A lone tyrosine, the only aromatic residue in a largely helical and highly charged patch, marks the site where this nanobody sits on HosA, a transcriptional regulator from Pseudomonadota. Every structure and every verdict on binding here comes from computation, with no experiment behind it.

The target sequence: MNRTLANTFFHLIRELLQDHSSQWQKSLPELSKQQYSILATVSETPGIEQVELMEAAISSKAALAELLSRMEGKGLLKREAGEQDKRRRFIYLTPAGQALFEASRPIADVIDNRYLERVNKEQYESALFALQTMVGKK

The starting nanobody: EVQLVESGGGVVQPGGSLRLSCAASGFTISSYDTYWYRQAAGIERELIATIYSSGTIFYVDSVKGRFTISRDNSENTMYLQMNSLRAEDTGLYYCARSDPKGGGLKYWGQGTLVTVSS

Folding the sequences together gives this model.
């Protein structure tokens, strides 16, 4: 096998993510991965503070605010100002947002499982641990 | 030890019905997302239905209105009621459980065969 860039760790991660995005676009063309992650996180934790969504969106504070504004404009969520500190924002799904999440979730699961079923549990857990370490989680 | 055991498969004529069972051991069935998949000869497994731990249920379009997923927490068992069976429903039916660490479907039963033939 040629030891070119194509067989390096980060090239393979990029290839995996590009393929995953292609499958996502085919199956969920009107909902980005970032938007889906927001819907899923807010569905699990209604009223989550906006700053706590930066990890789910893999986003800066400013980029997240723009993303949430677009999702609010689509009627998927609403933002409420904090009672004591009006600069704090708390995020809730609308009924339309909840419905979109529930319709999208099984499709998203199928997309992810296409790749996850190619590895066994030990391989998955080792890879997950390595990624968590590299991004600085634990 | 996590185990899933399917049963209830058999031979049935088109338009007939079968009820599949997925008996779970080593975990509480209502605490996890659980799934029915089927595999026809020479084809990859395909999702049929899901019951999420929340109780939310999903069916693929080809079975919607004909199949009903359910679970009985006292028996720790998931079910798939299959009505109005068609030849294209023939295949090996598997139940599966999600991995709590996000690894997808790492726990599968061995399958139960459903044959729909005229």
């Amino acid at each position: 096998m040629n030891r070119t860039l194509a067989n390096t760790f980060f090239h393979l991660i990029r290839e995996l993510l590009q393929d995953h995005s292609s499958q996502w676009q085919k199956s969920l063309p009107e909902l980005s991965k970032q938007q889906y992650s927001i819907l899923a996180t807010v569905s699990e934790t209604p009223g989550i503070e906006q700053v706590e969504l930066m990890e789910a969106a893999i986003s800066s504070k400013a980029a997240l605010a723009e993303l949430l504004s677009r999702m609010e404009g689509k009627g998927l969520l609403k933002r409420e100002a904090g009672e004591q500190d009006k600069r704090r924002r708390f995020i809730y799904l609308t009924p339309a947002g909840q419905a979109l999440f529930e319709a999208s979730r099984p499709i998203a699961d199928v997309i992810d499982n296409r790749y996850l079923e190619r590895v066994n549990k030990e391989q998955y857990e080792s890879a997950l641990f390595a990624l968590q370490t590299m991004v600085g989680k634990k | 030890e996590v185990q899933l055991v399917e049963s209830g498969g058999g031979v049935v004529q088109p338009g007939g019905s079968l009820r599949l069972s997925c008996a779970a051991s080593g975990f509480t069935i209502s605490s996890y997302d659980t799934y029915w998949y089927r595999q026809a000869a020479g084809i990859e497994r395909e999702l049929i239905a899901t019951i999420y731990s929340s109780g939310t249920i999903f069916y693929v379009d080809s079975v919607k209105g004909r199949f009903t997923i359910s679970r009985d927490n006292s028996e720790n068992t998931m079910y798939l009621q299959m009505n109005s069976l068609r030849a294209e429903d023939t295949g090996l039916y598997y139940c599966a459980r999600s991995d709590p660490k996000g690894g997808g479907l790492k726990y599968w039963g061995q399958g139960t065969l459903v044959t729909v033939s005229s």

Numbering runs sequentially along each chain, without an antibody scheme. That tyrosine, HosA Y124, hydrogen-bonds to the backbone of the binder's CDR3, which also reaches target N113, L116, V119, N120 and K121. At the other end of the site, binder D33 in CDR1 forms a salt bridge with target R105, CDR2 meets target R105, P106 and D109, and framework L47 rests on target V110.

The first design makes two CDR3 substitutions, G102Y/K106L. The G102 backbone hydrogen-bonds to target Y124, while K106 bonds to the backbone of target L116 and V119 and lies against N120 and K121. The result is a predicted loss. The binder shifts, with Y102 touching target K121, Y124, E125 and L128, and L106 touching L116 and Y124. The added packing probably cannot repay the lost hydrogen bonds, which include the lysine's and that from binder Y52 to target D109.

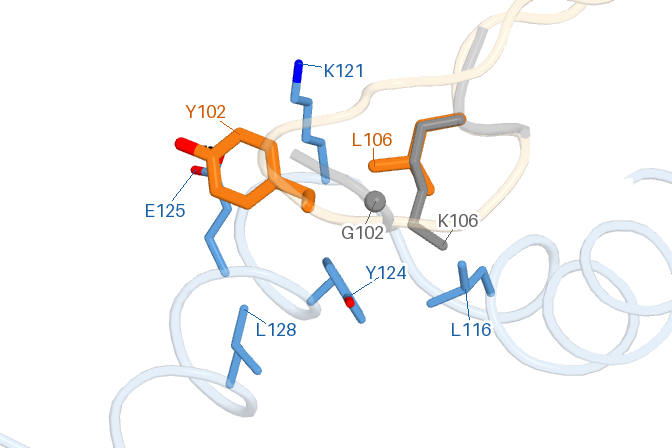
G102Y/K106L near target L116, K121 and Y124, with the old binder overlaid on the new pose, old side chains gray, new ones orange and target residues blue. Dashes in these pictures mark polar contacts in a single prediction; the text goes by what most predictions agree on, which may be fewer bonds.

Again from the start, G103L/K106V changes that same lysine and a glycine that only grazes target L116 and Y124. The modelled interaction gets much weaker. No reliable pose emerges, though valine plainly lacks the amine to make the lysine's hydrogen bonds.

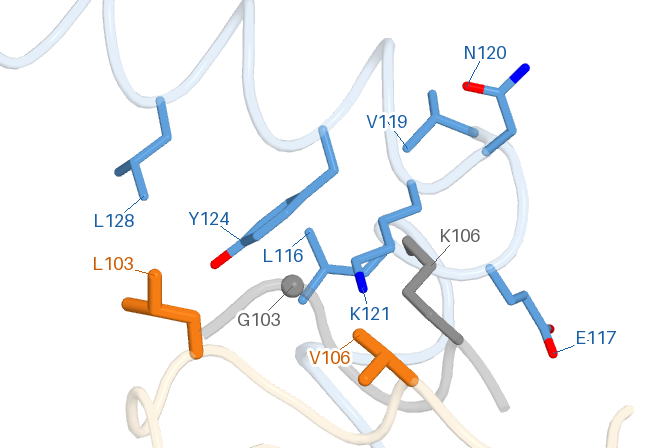
G103L/K106V beside target L116, V119, K121 and Y124.

F58M/K101N replaces the CDR2 ring lying on target P106 and a CDR3 lysine whose backbone bonds to target Y124. This is a far poorer predicted binder, with no dependable placement. Aromatic rings stack well on proline, so losing F58 is a plausible cause.

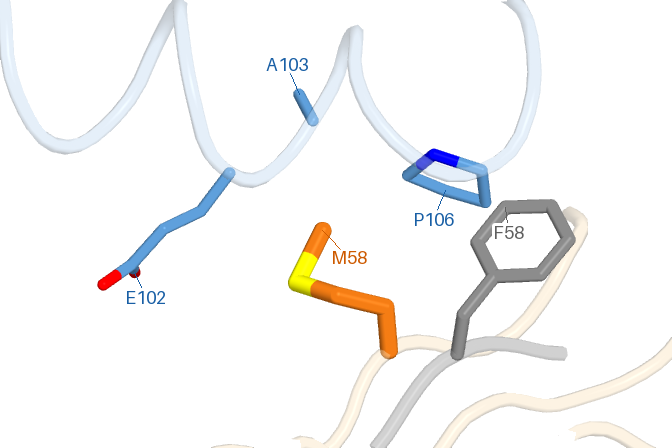
F58M with target E102, A103 and P106.

D99F/K101P changes K101 again, along with an aspartate that forms a salt bridge with target K121 but sits near the like-charged E125. The pair brings a predicted gain and becomes the running best. F99 lies against target K121, Y124 and E125, and P101 keeps the backbone bond to Y124. The ring probably trades mixed electrostatics for useful packing, and proline may steady the loop, but their shares cannot be separated.

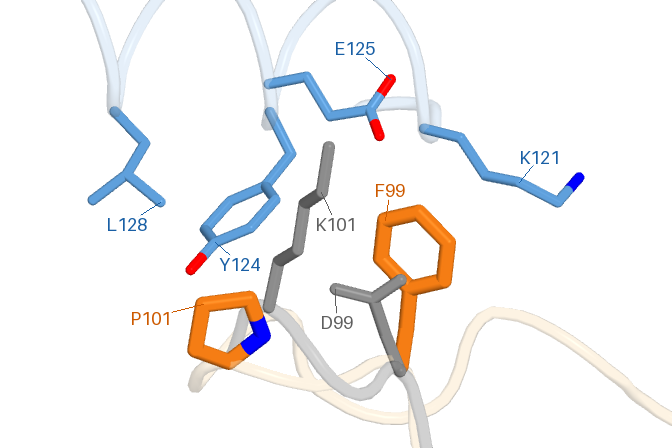
D99F/K101P beside target K121, Y124, E125 and L128.

On that background comes G103S/K106Y. The G103 backbone now bonds to target Y124, and K106 still holds the backbone of target L116 and V119. A large predicted loss follows, and the pose is uncertain. Removing the lysine with nothing to take over its bonds may be responsible.

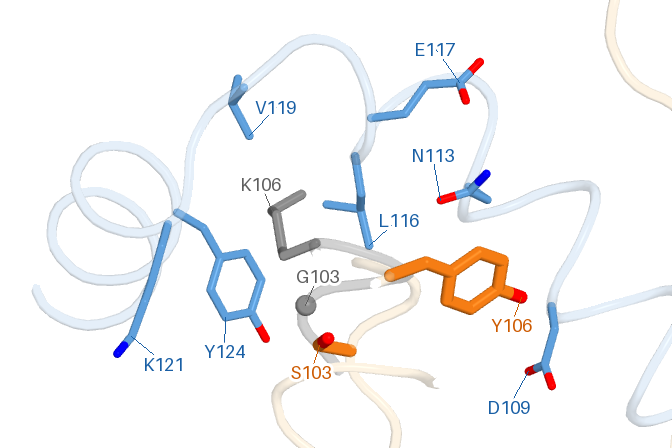
G103S/K106Y with target N113, L116, V119 and Y124.

F58Y/G103S combines the same serine with a hydroxyl on the ring that covers target P106. The modelled interaction becomes far weaker. There are no trustworthy contacts to read, so I cannot say whether the hydroxyl, the serine or both are at fault.

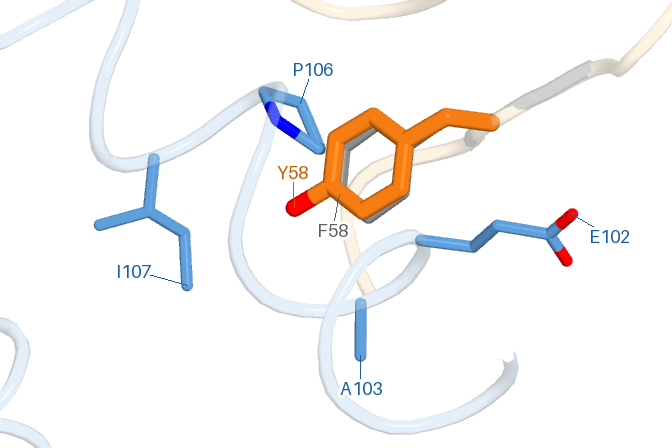
F58Y overlaid on the earlier pose, near target E102, P106 and I107.

In G103S/L105K, the serine accompanies a substitution at L105, whose backbone bonds to target N113. This too is a much poorer predicted binder, without a settled pose. The loop now has adjacent lysines, which might compete for one site, although the serine remains a suspect.

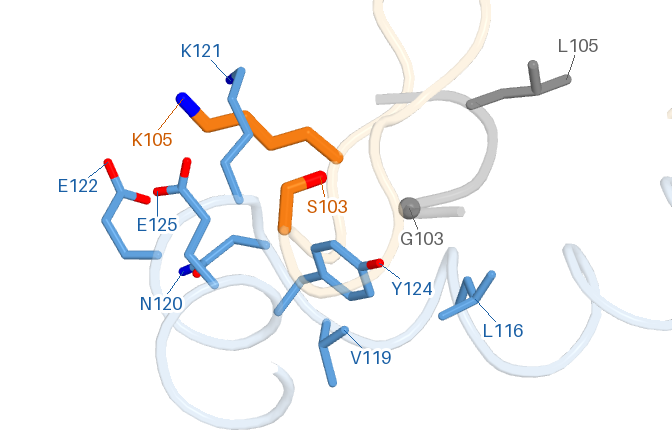
G103S/L105K overlaid on the earlier pose, near target L116, V119, K121 and Y124.

T56S/F58Q alters two CDR2 residues, which rest on target E102 and P106 respectively. The predicted loss is large, and the binder cannot be placed with confidence. Both substitutions remove nonpolar surface, which this edge of the interface may need.

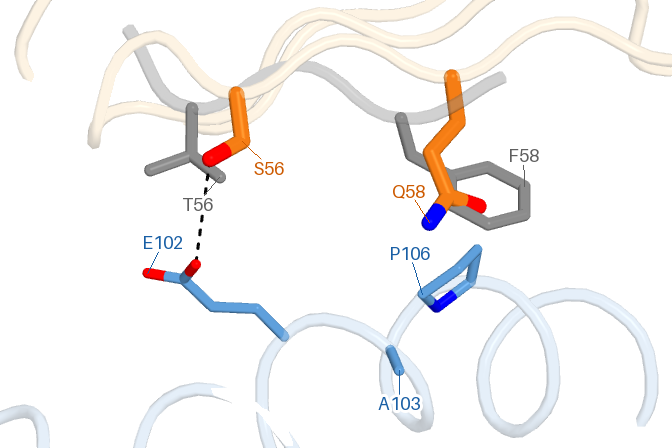
T56S/F58Q beside target E102, A103 and P106.

Y52E/G102Y replaces a CDR2 tyrosine that leans on target R105 and bonds to D109, plus the glycine whose backbone bonds to target Y124. The modelled interaction weakens sharply, leaving no credible pose. Glutamate would give up the ring's packing and bring negative charge toward target D109, though bulk at binder position 102 could also hurt.

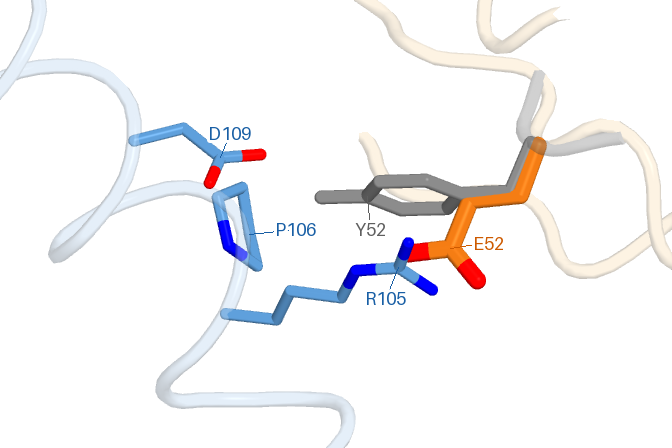
Y52E overlaid on the earlier pose, with target R105, P106 and D109.

L105K/K106Y changes two neighbours together: the leucine whose backbone bonds to target N113, and the lysine that holds target L116 and V119. This is a better predicted binder and the new running best. K105 takes over the bonds to the L116 and V119 backbone and lies against target L116 and Y124, while Y106 settles on target N113. Binder E44 gains a salt bridge to target R114, and binder G104 and W108 gain hydrogen bonds to target N113 and E117 respectively. Each substitution fared badly alongside G103S. Together they probably work because the loop keeps a single lysine able to reach the backbone carbonyls where the target helix ends.

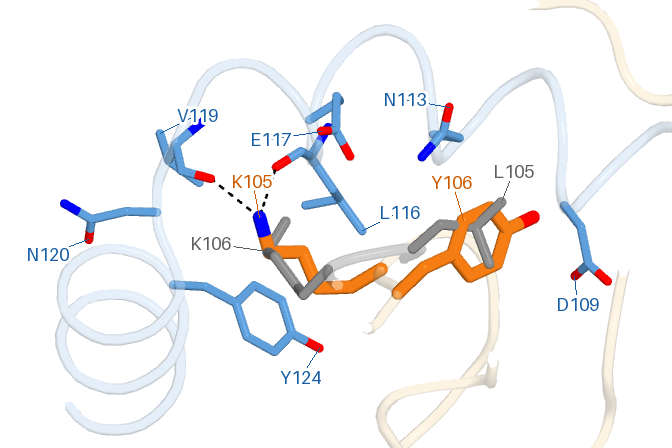
L105K/K106Y with target N113, L116, V119 and Y124.

Built on that design, P100G/G103S replaces a proline with no lasting target contact and a glycine that now only brushes target D109, D112 and L116. The modelled interaction gets stronger, and both substitutions carry forward. G100 has no steady partner either, and S103 just skims target L116 and Y124. Binder Y35 gains packing on target D109, while F99 loses touch with target E125, and P101 loses its bond to Y124 and contact with L128. These contacts do not explain the gain, which may reflect loop shape. Evidently serine at 103 is acceptable in some settings.

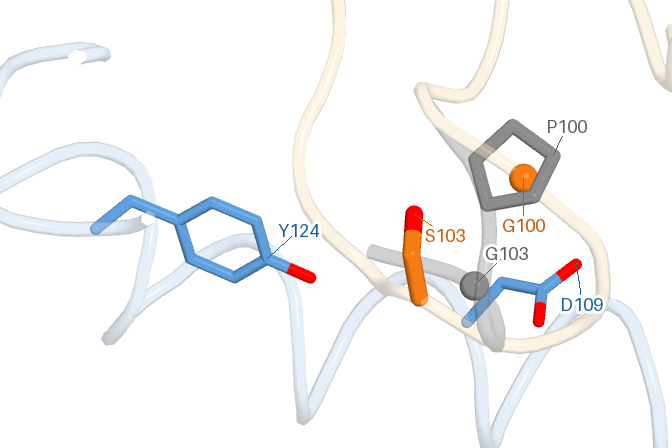
P100G/G103S with target D109 and Y124.

G104P/K105L replaces the glycine whose backbone bonds to target N113 and the lysine now holding target L116 and V119. The outcome is a large predicted loss. P104 meets target L116 and Y124, but L105 hardly reaches N113, and binder Y35, Y106 and Y107 lose their packing on target D109, N113 and K121 respectively. Proline has no backbone NH and leucine no side-chain amine, so missing hydrogen bonds are a likely cause.

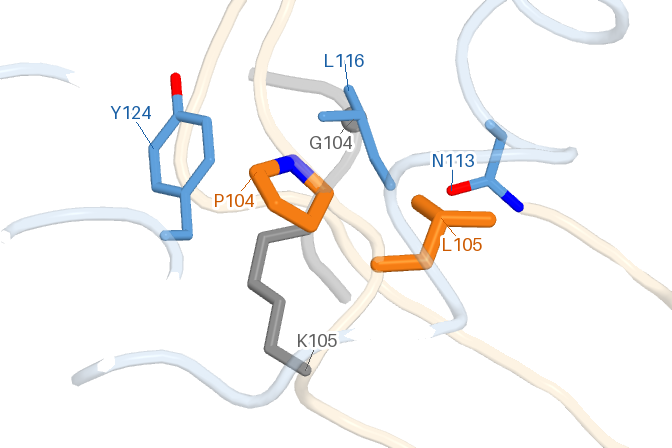
G104P/K105L near target N113, L116 and Y124, with the old binder overlaid on the new pose.

T56I/G104D changes the same glycine and the threonine resting on target E102. It makes a far poorer predicted binder, with no reliable pose. Aspartate may be unwelcome near target D109 and D112, or the loop may need glycine's flexibility, but isoleucine cannot be cleared.

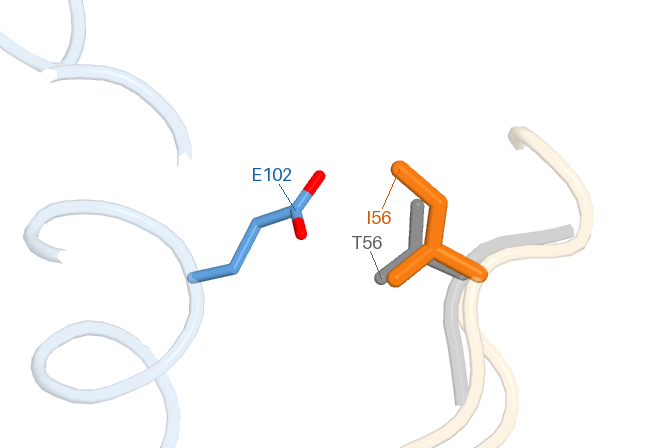
T56I overlaid on the earlier pose, beside target E102.

F99D/K105L restores two starting residues, removing the ring on target K121 and Y124 and the lysine bonded to target L116 and V119. The modelled interaction gets much weaker. The pose shifts, D99 finds no steady partner, and L105 turns to target N113. Binder Y106 picks up a bond to the target L116 backbone, apparently too little to replace both ring and lysine.

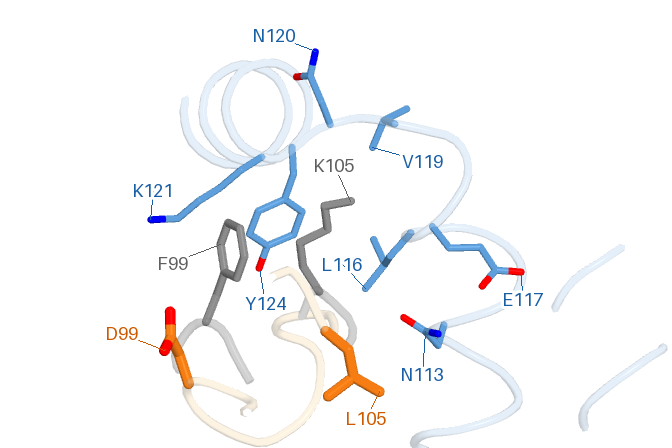
F99D/K105L with target N113, L116, K121 and Y124.

S103G/K105Y replaces that lysine again, along with the serine that skims target L116 and Y124. This gives a predicted loss, though a more moderate one. Y105 fits against target L116, V119, K121 and Y124 and bonds to the backbone of V119, N120 and K121, but binder W108 loses its hold on target E117. Tyrosine seems a partial stand-in, a donor without the charge, although reverting the serine may also cost something.

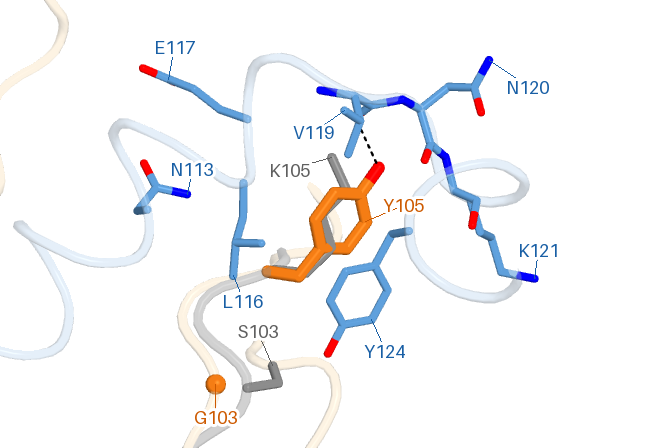
S103G/K105Y with target L116, E117, V119, K121 and Y124.

The best design overall carries D99F/P100G/K101P/G103S/L105K/K106Y. It is a far better predicted binder than the start, with a confidently modelled interface.

Its sequence: EVQLVESGGGVVQPGGSLRLSCAASGFTISSYDTYWYRQAAGIERELIATIYSSGTIFYVDSVKGRFTISRDNSENTMYLQMNSLRAEDTGLYYCARSFGPGSGKYYWGQGTLVTVSS

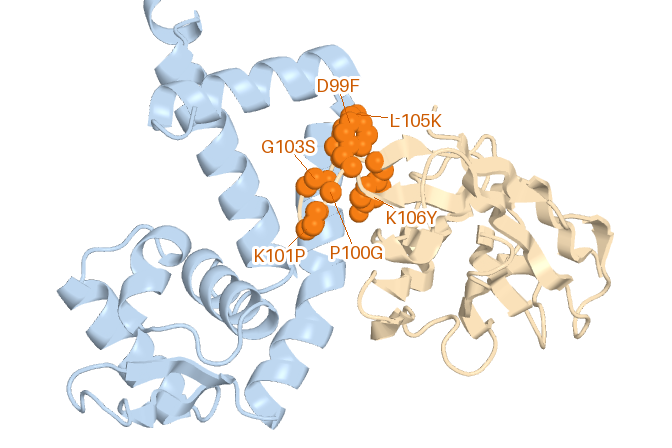
The whole final complex, with HosA pale blue, the binder pale orange and side chains that differ from the start as orange spheres.

Against this site, the predictions favor above all a CDR3 lysine that reaches the backbone of target L116 and V119. It can come from binder position 106 or, as in the best design, from 105 with Y106 covering target N113. Every design lacking it at both positions is a poorer predicted binder. They also favor aromatic packing around target K121 and Y124, supplied by binder F99 and Y107, and small residues at binder positions 102 to 104, with the G104 backbone bonded to target N113.

Elsewhere, the favored binder keeps D33 paired with target R105, Y35 and Y52 bonded to target D109, T56 on target E102 and F58 on target P106, with framework L47 and W108 meeting target V110 and E117. The predictions argue against replacing the CDR2 aromatics, adding acid near target D109, crowding the CDR3 glycines or trading the lysine's hydrogen bonds for nonpolar packing. Because the substitutions all come in pairs, each of these preferences is an inference, and one that can depend on the rest of the loop.